The starting design is an antibody Fv modelled against a domain of bacterial translation initiation factor IF-2. It lies across a set of target strands, with the light chain reaching over to an adjoining loop.

Target sequence: MEIRLYSVIYKAIEEVRDAMEGMLSPEIKEEITGTAEVLQTYHISKVGTIAGCMVREGRIKRGSKVRLIRDGIVVYTGDLASLKRFKDDVKDVVAGYECGLSIAGYNDVRVGDMVEGFEEVEVKKTLSAANTPS

Starting design: VH: QVQLVQSGAEVKKPGASVKVSCKASGYTFTSYDTHWVRQAPGQGLEWMGYIIPSSQFIKYNEKFKGKATMTSDTSASTAYMELSSLRSDDTAVYYCARREFGEGGMDYWGQGTTVTVSS VL: DIVMTQSPSTLSASVGDRVTITCKASQSVSKALAWYQQKPGKAPKLLISDATDLESGVPSRFSGSGSGTEFTLTISSLQPDDFATYFCQQYYIPPLTFGQGTKLEIK

Computed backbone of the complex, before any changes:
Amino acid sequence: MEIRLYSVIYKAIEEVRDAMEGMLSPEIKEEITGTAEVLQTYHISKVGTIAGCMVREGRIKRGSKVRLIRDGIVVYTGDLASLKRFKDDVKDVVAGYECGLSIAGYNDVRVGDMVEGFEEVEVKKTLSAANTPS
Amino acid sequence: QVQLVQSGAEVKKPGASVKVSCKASGYTFTSYDTHWVRQAPGQGLEWMGYIIPSSQFIKYNEKFKGKATMTSDTSASTAYMELSSLRSDDTAVYYCARREFGEGGMDYWGQGTTVTVSS
Amino acid sequence: DIVMTQSPSTLSASVGDRVTITCKASQSVSKALAWYQQKPGKAPKLLISDATDLESGVPSRFSGSGSGTEFTLTISSLQPDDFATYFCQQYYIPPLTFGQGTKLEIK
């Protein structure tokens, strides 16, 4: 379980470091907001697949980017299309709470998948000591 | 017709264990959560937890962790709850009920299984 | 755990009366509130989901209202068949706690 998350995070960090060596203008860093386990799926005509989830860590935020992780491998990266508690659209769902969610343009969500929510944050080069003292 | 049929009444001595079954019919067992609720004599309803057969995910009420073990057999459309190390205060009627994940109340209930623990 | 507190604990009323049972949650449960009816020796029967949504086959004299922390179940014209104990339950977050029950006795 933990190895799956570390491999995704490590790869993302490595790519940012490599881009910095190539003299990229802005640095983009991903900040993980939370994870949710897919416990049930529903196919709804004209809507697509809705995943019934339990948020395991942190929080899942409406309108955020998500990775769908299956057996430790990222099978899709995209945008969260909907986030609901019961029949209500909600801004976020924290660990310990159940939710329903859908992923924009992706319907092959399966029971056992992990949904990892993340945000892209623009980071000053202080981490890489480029053109600032830090 | 949606139906949940539970195993028959049990009389047990303290220290024994009991396994209650809940057989589902008339609906797709793996599309719903199965909940367990107990009711001690003359008392109210107490939620014990649920199992999601499709994922085998289990959520226990903390009060019953270590006392109750929930399982399901998807091929038999049957949920089970085992109570271990029985004590006289485990005497109750135990119900199974179905619920759609993340939506609504428990719409269909089993008939209940009376477990009596007497010394 | 969210504590659900019902009032009154016991209610006596006559056929034809309007009856109101209140359920209070210790913190907001939004509309994730169900009402059940239980007769002696029987399993509970779901009456209302989502605080207000009447289940199929439930007589229209039953209605629910409320959101957040305070909910009511109303029986507009009490019938002999309505003698029972009534429970509220929140399903907002596990554990899915029940109220202690309201016993409705018909005079």

Numbering is sequential along each chain, and residues without a heavy-chain or light-chain label belong to the target. Heavy-chain CDR-H2 and F101 gather around L39, while heavy-chain Y50 hydrogen-bonds to E98. Light-chain residues cover R85, F86 and Y97, and light-chain D50 and D53 form salt bridges with K87. All structures and changes in binding described here are computed, not measured.

The first candidate combines heavy-chain G102K with light-chain Y91L, I93D and P94R. Originally, the glycine grazes F86 and E98, the tyrosine contacts F86, the isoleucine contacts Y97, and the proline brushes G96 and E98. With the starting design as the baseline, the set sharply lowers predicted affinity. The arginine bonds to E98 and the G96 backbone, and the lysine reaches C99, but the leucine leaves F86 and heavy-chain F101 loses most of its packing. The new polar contacts apparently cannot replace the aromatic ones.

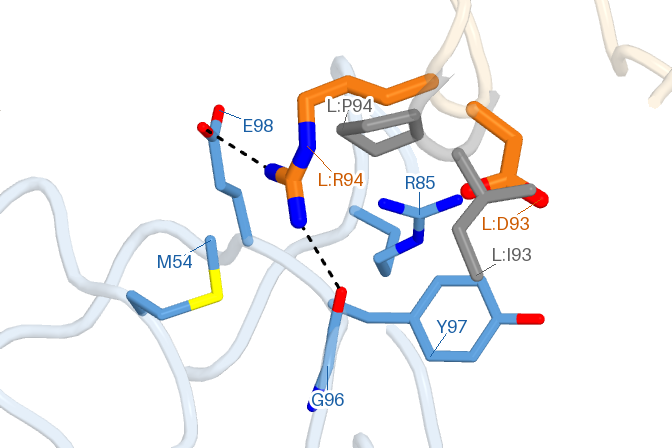
Light-chain P94R and I93D near G96, Y97 and E98, with old side chains gray, new ones orange and target residues blue. Dashes in these pictures mark polar contacts in a single prediction; the text follows the consensus of the predictions, so the two can differ.

Heavy-chain S55F and light-chain A32D replace a serine that hydrogen-bonds to the L39 backbone and an alanine resting on F86. What the pair does is greatly reduce predicted binding. No reliable pose emerges, possibly because one site is crowded and the other puts a charge against a ring.

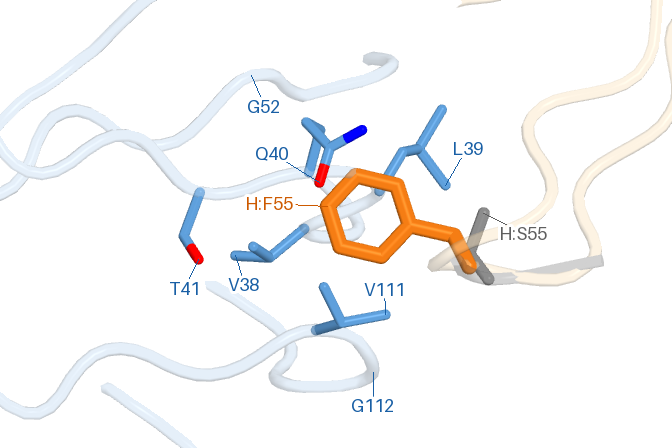
Heavy-chain S55F overlaid on the earlier pose, near L39, Q40 and V111.

The next candidate carries heavy-chain Y50N, at the hydrogen bond to E98, and light-chain A32L, Y91R and Y92R, where the original residues together cover R85, F86 and Y97. For modelled binding, the combination is severely detrimental. The antibody cannot be placed with confidence, and removing three tyrosines plausibly strips away too much contact surface.

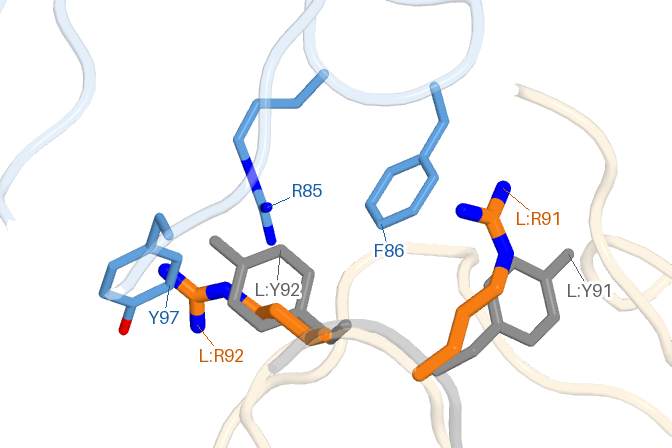
Light-chain Y91R and Y92R overlaid on the earlier pose, beside R85, F86 and Y97.

Heavy-chain Y50F and S55T and light-chain Y92L alter residues that hydrogen-bond to E98, L39 and R85, respectively. This form is predicted to perform far worse than the incumbent, which is still the starting design. Its pose is uncertain, although the missing hydroxyl opposite E98 is one possible cause.

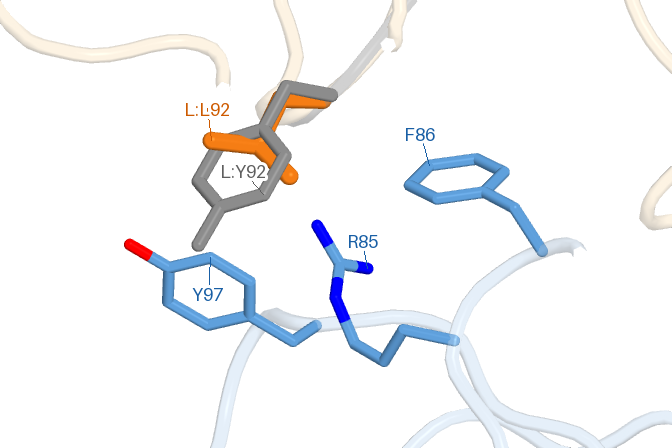
Light-chain Y92L overlaid on the earlier pose, beside R85, F86 and Y97.

Light-chain D53K and Y92F change an aspartate paired with K87 and a tyrosine lying against R85 and Y97. Relative to the incumbent, they lower predicted affinity. The phenylalanine keeps the tyrosine's contacts and adds F86, so suspicion falls on the lysine, which brings a like charge close to K87.

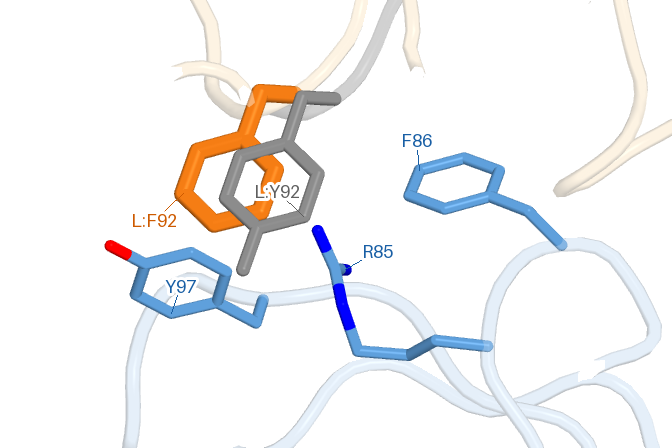
Light-chain Y92F with R85, F86 and Y97.

Heavy-chain I52F and F57W enlarge two residues on L39, the latter also touching M54 and R56, while light-chain A32Y enlarges one on F86. Their computed effect is a steep drop in binding. No dependable pose is found, perhaps because these sites lack room for the added bulk.

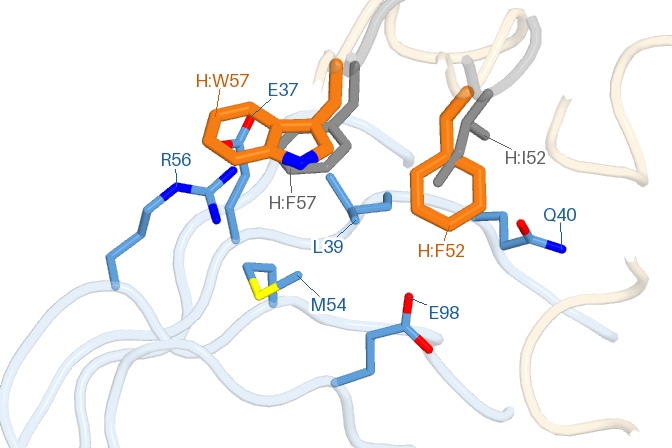
Heavy-chain I52F and F57W near L39, M54 and R56.

Heavy-chain S54K replaces a serine hydrogen-bonded to Q40 and the L39 backbone, and light-chain I93V trims a side chain on Y97. For predicted binding, the pair is beneficial, and both mutations are carried forward. The lysine gives up the hydrogen bonds to lie against Q40 and V111, while the valine retains Y97. The lysine's longer reach may explain the gain, although neither mutation is tested alone.

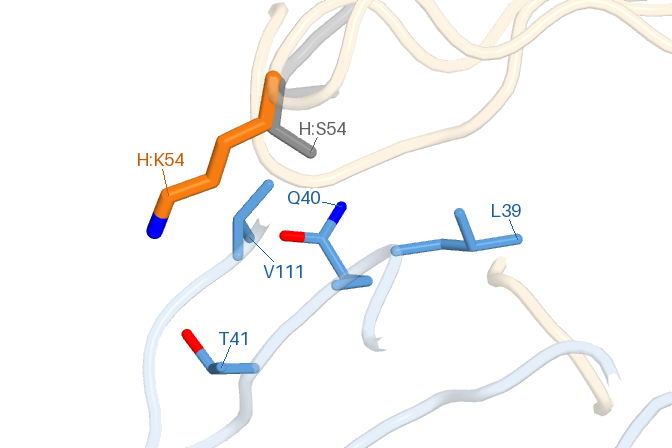
Heavy-chain S54K with L39, Q40 and V111.

On this background, heavy-chain I52L and E103L and light-chain Y91W change, in turn, a contact with L39, a glancing approach to F86 and K87, and a contact with F86. The candidate is expected to bind far worse than the incumbent. It yields no trustworthy pose, so a poor fit at L39 or F86 remains conjecture.

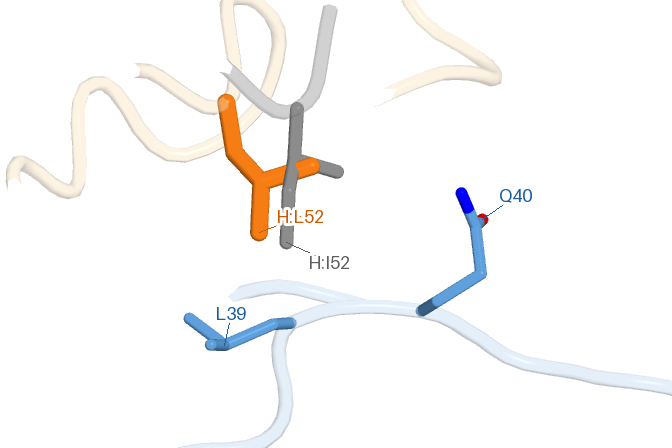
Heavy-chain I52L beside L39 and Q40.

Heavy-chain I52V, F57Y and G102M come next. The isoleucine touches L39, the phenylalanine touches L39 and M54, and the glycine scarcely reaches F86 and E98. Compared with the incumbent, these mutations raise predicted affinity, and all three are kept. Valine and tyrosine preserve the old contacts, while methionine settles against R85, F86, E98 and C99, probably filling space that glycine leaves empty.

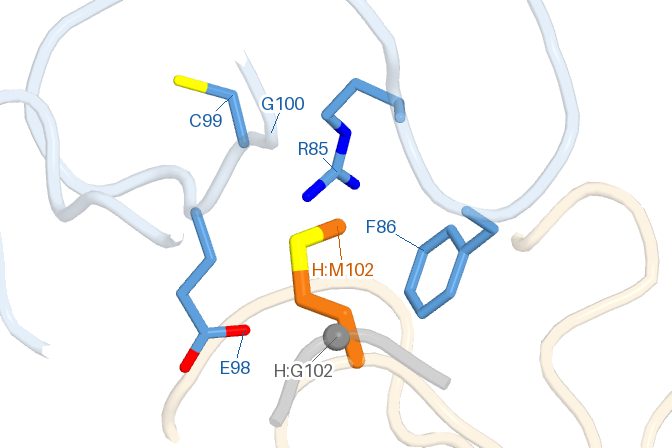
Heavy-chain G102M among R85, F86, E98 and C99.

Heavy-chain M102G removes that side chain again, alongside light-chain P94N at a proline now resting on E98. In the model, the pair reduces binding. The asparagine hydrogen-bonds to E98, but the glycine only skims F86 and light-chain Y92 loses its packing. This supports a role for the methionine without isolating it.

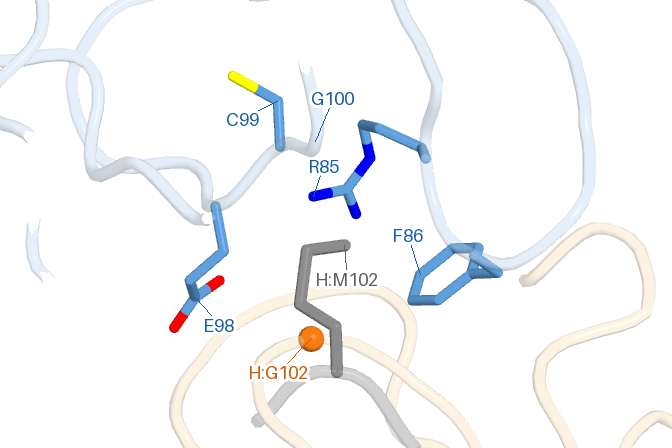
Heavy-chain M102G among R85, F86, E98 and C99.

Heavy-chain E100D and light-chain T52S alter residues with no stable target contact. For predicted binding, they are about neutral, and the incumbent stays. The aspartate gains a hydrogen bond to Y42, but losses elsewhere, including light-chain A32 against F86, may offset it.

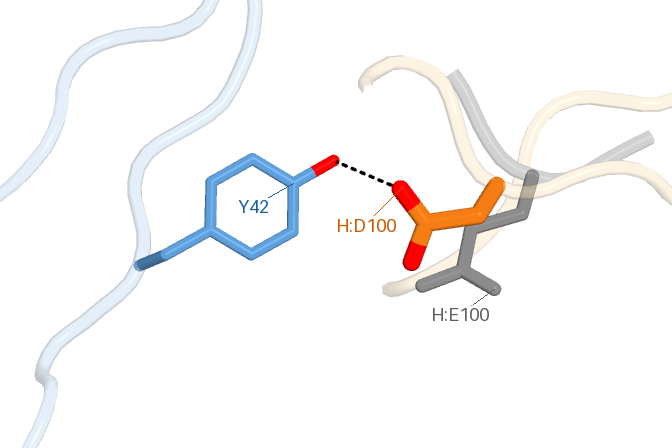
Heavy-chain E100D beside Y42.

Heavy-chain S55I and light-chain Y91I and V93F replace residues that engage L39, F86 and Y97, respectively. This form is computed to perform far worse than the incumbent. Both light-chain positions keep their partners, but the pose shifts and heavy-chain I55 meets E37, M54 and R56. Hydrogen bonds to L39, Q40 and E98 disappear, suggesting that the small serine helps hold CDR-H2 in register.

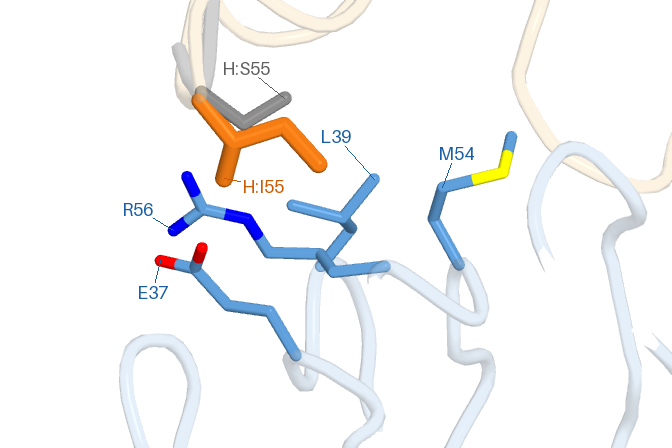
Heavy-chain S55I near E37, L39, M54 and R56, with the old binder overlaid on the new pose.

Another candidate joins heavy-chain E100L and M102W to light-chain S30G and V93T. Beforehand, the glutamate has no steady partner, the methionine occupies its site by F86, the serine grazes D88 and the valine contacts Y97. Against the incumbent, predicted affinity falls greatly. The leucine meets Y42 and the tryptophan lies on I50 and G100, while heavy-chain V52 loses L39. The rigid indole may disturb the neighbouring packing.

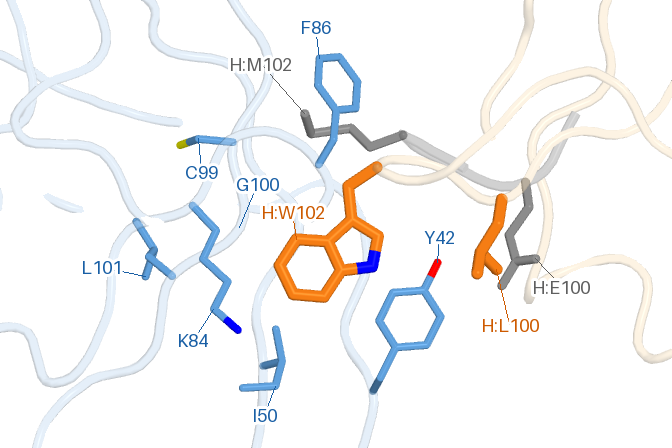
Heavy-chain M102W and E100L near Y42, I50, F86 and G100.

Heavy-chain K54E, Y57F and M102F change the lysine on Q40 and V111, the tyrosine on L39 and M54, and the same methionine. What they do is cut predicted binding severely. Both phenylalanines keep their predecessors' partners, whereas the glutamate loses Q40 and light-chain Y92 loses its packing. These modest changes do not fully explain so large a drop.

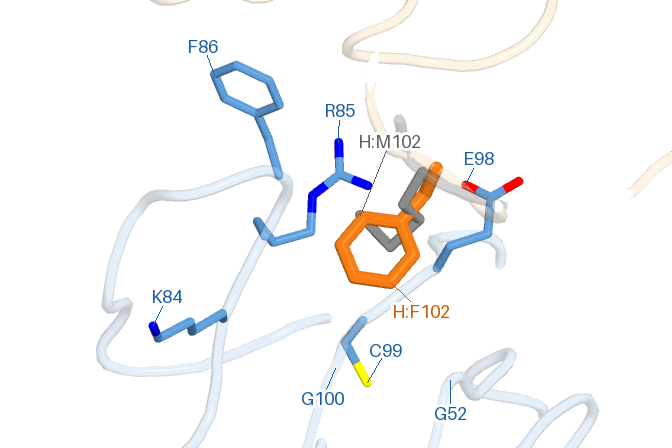
Heavy-chain M102F among R85, F86, E98 and C99.

Heavy-chain Y50K and Y57R and light-chain P94I replace the tyrosine bonded to E98, the tyrosine on L39 and M54, and the proline against E98. For modelled binding, the set is strongly detrimental. The lysine forms a salt bridge with E98 and the arginine with E37, yet L39 loses its hydrogen bond to heavy-chain S55 and its contact with heavy-chain F101. Salt bridges seem poor compensation for loosening this patch.

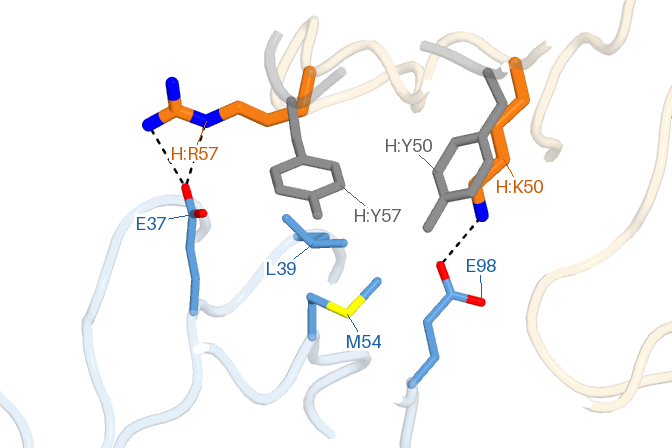
Heavy-chain Y50K and Y57R with E37, L39, M54 and E98.

Heavy-chain Y57P removes the ring on L39 and M54, while light-chain S30A changes the serine just touching D88. This candidate is predicted to fare far worse than the incumbent. The alanine makes no stable contact, the proline keeps only L39, and heavy-chain K54 loses Q40. Proline probably covers too little surface and may distort the loop.

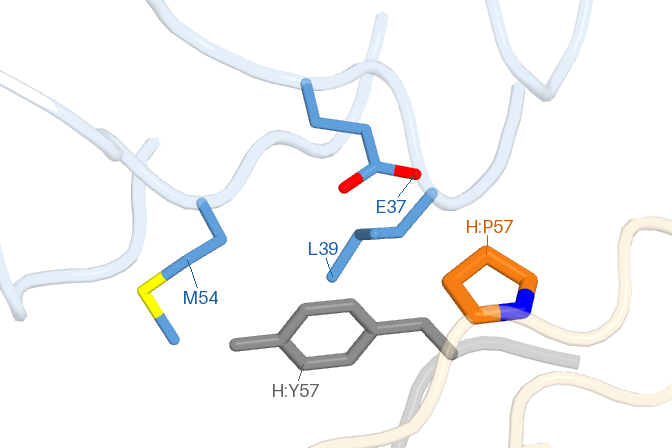
Heavy-chain Y57P near E37, L39 and M54.

Heavy-chain E100D, E103L and G105A and light-chain L96F all alter residues without steady target contacts in the incumbent. From that baseline, they raise predicted affinity and are retained. The new leucine rests on K87, the aspartate brushes Y42, the phenylalanine brushes E98, and the alanine has no regular partner. Heavy-chain R99 gains a salt bridge with E98, and heavy-chain M102 trades R85, F86 and E98 for Y42 and G100. The benefit may come from a rearranged CDR-H3 and cannot be assigned to one mutation.

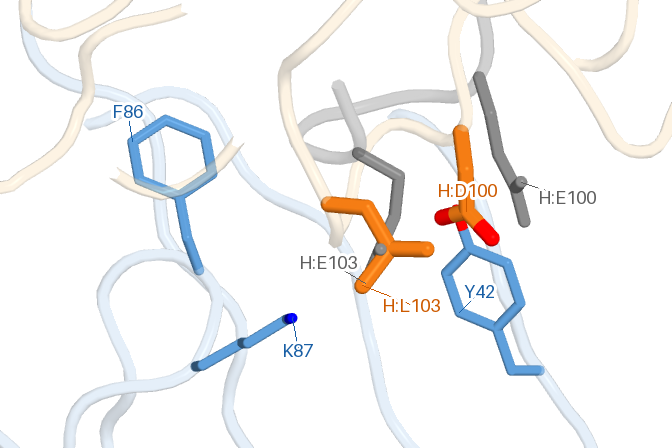
Heavy-chain E103L and E100D with Y42, F86 and K87.

This last candidate is the best overall, with a confidently modelled interface and far better predicted binding than the start. It carries heavy-chain I52V, S54K, F57Y, E100D, G102M, E103L and G105A, and light-chain I93V and L96F.

Final design: VH: QVQLVQSGAEVKKPGASVKVSCKASGYTFTSYDTHWVRQAPGQGLEWMGYIVPKSQYIKYNEKFKGKATMTSDTSASTAYMELSSLRSDDTAVYYCARRDFMLGAMDYWGQGTTVTVSS VL: DIVMTQSPSTLSASVGDRVTITCKASQSVSKALAWYQQKPGKAPKLLISDATDLESGVPSRFSGSGSGTEFTLTISSLQPDDFATYFCQQYYVPPFTFGQGTKLEIK

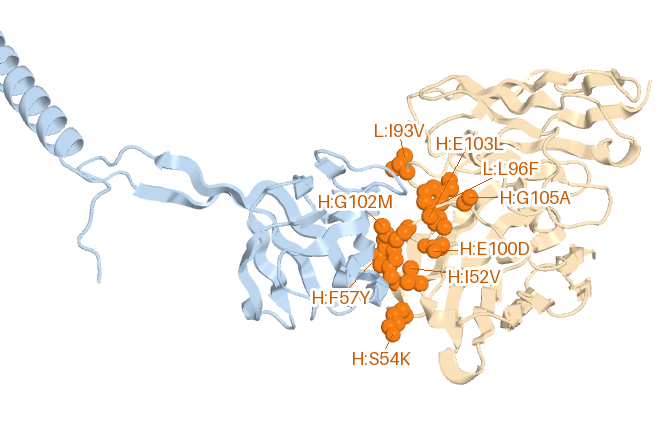
The final complex, with the target pale blue, the binder pale orange and side chains that differ from the start as orange spheres.

Because the mutations come in groups, preferences at single positions are inferences. Around L39 and Q40, the predictions favor a closely fitted heavy-chain surface: compact valine at 52, lysine at 54, a small hydrogen-bonding serine at 55, and aromatic rings at 57 and 101. E98 is best met by heavy-chain Y50 and R99. Flexible methionine suits heavy-chain 102 better than glycine, lysine or an aromatic residue, and leucine at heavy-chain 103 can lie along K87. On the light-chain side, they favor alanine at 32 and tyrosine at 91 against F86, an aromatic at 92 and a small aliphatic at 93 against Y97, and an acid at 53 opposite K87. They disfavor extra bulk at heavy-chain 52 and 55 or light-chain 32, positive charge beside K87, and trading the interface tyrosines for charged residues, even where new salt bridges form.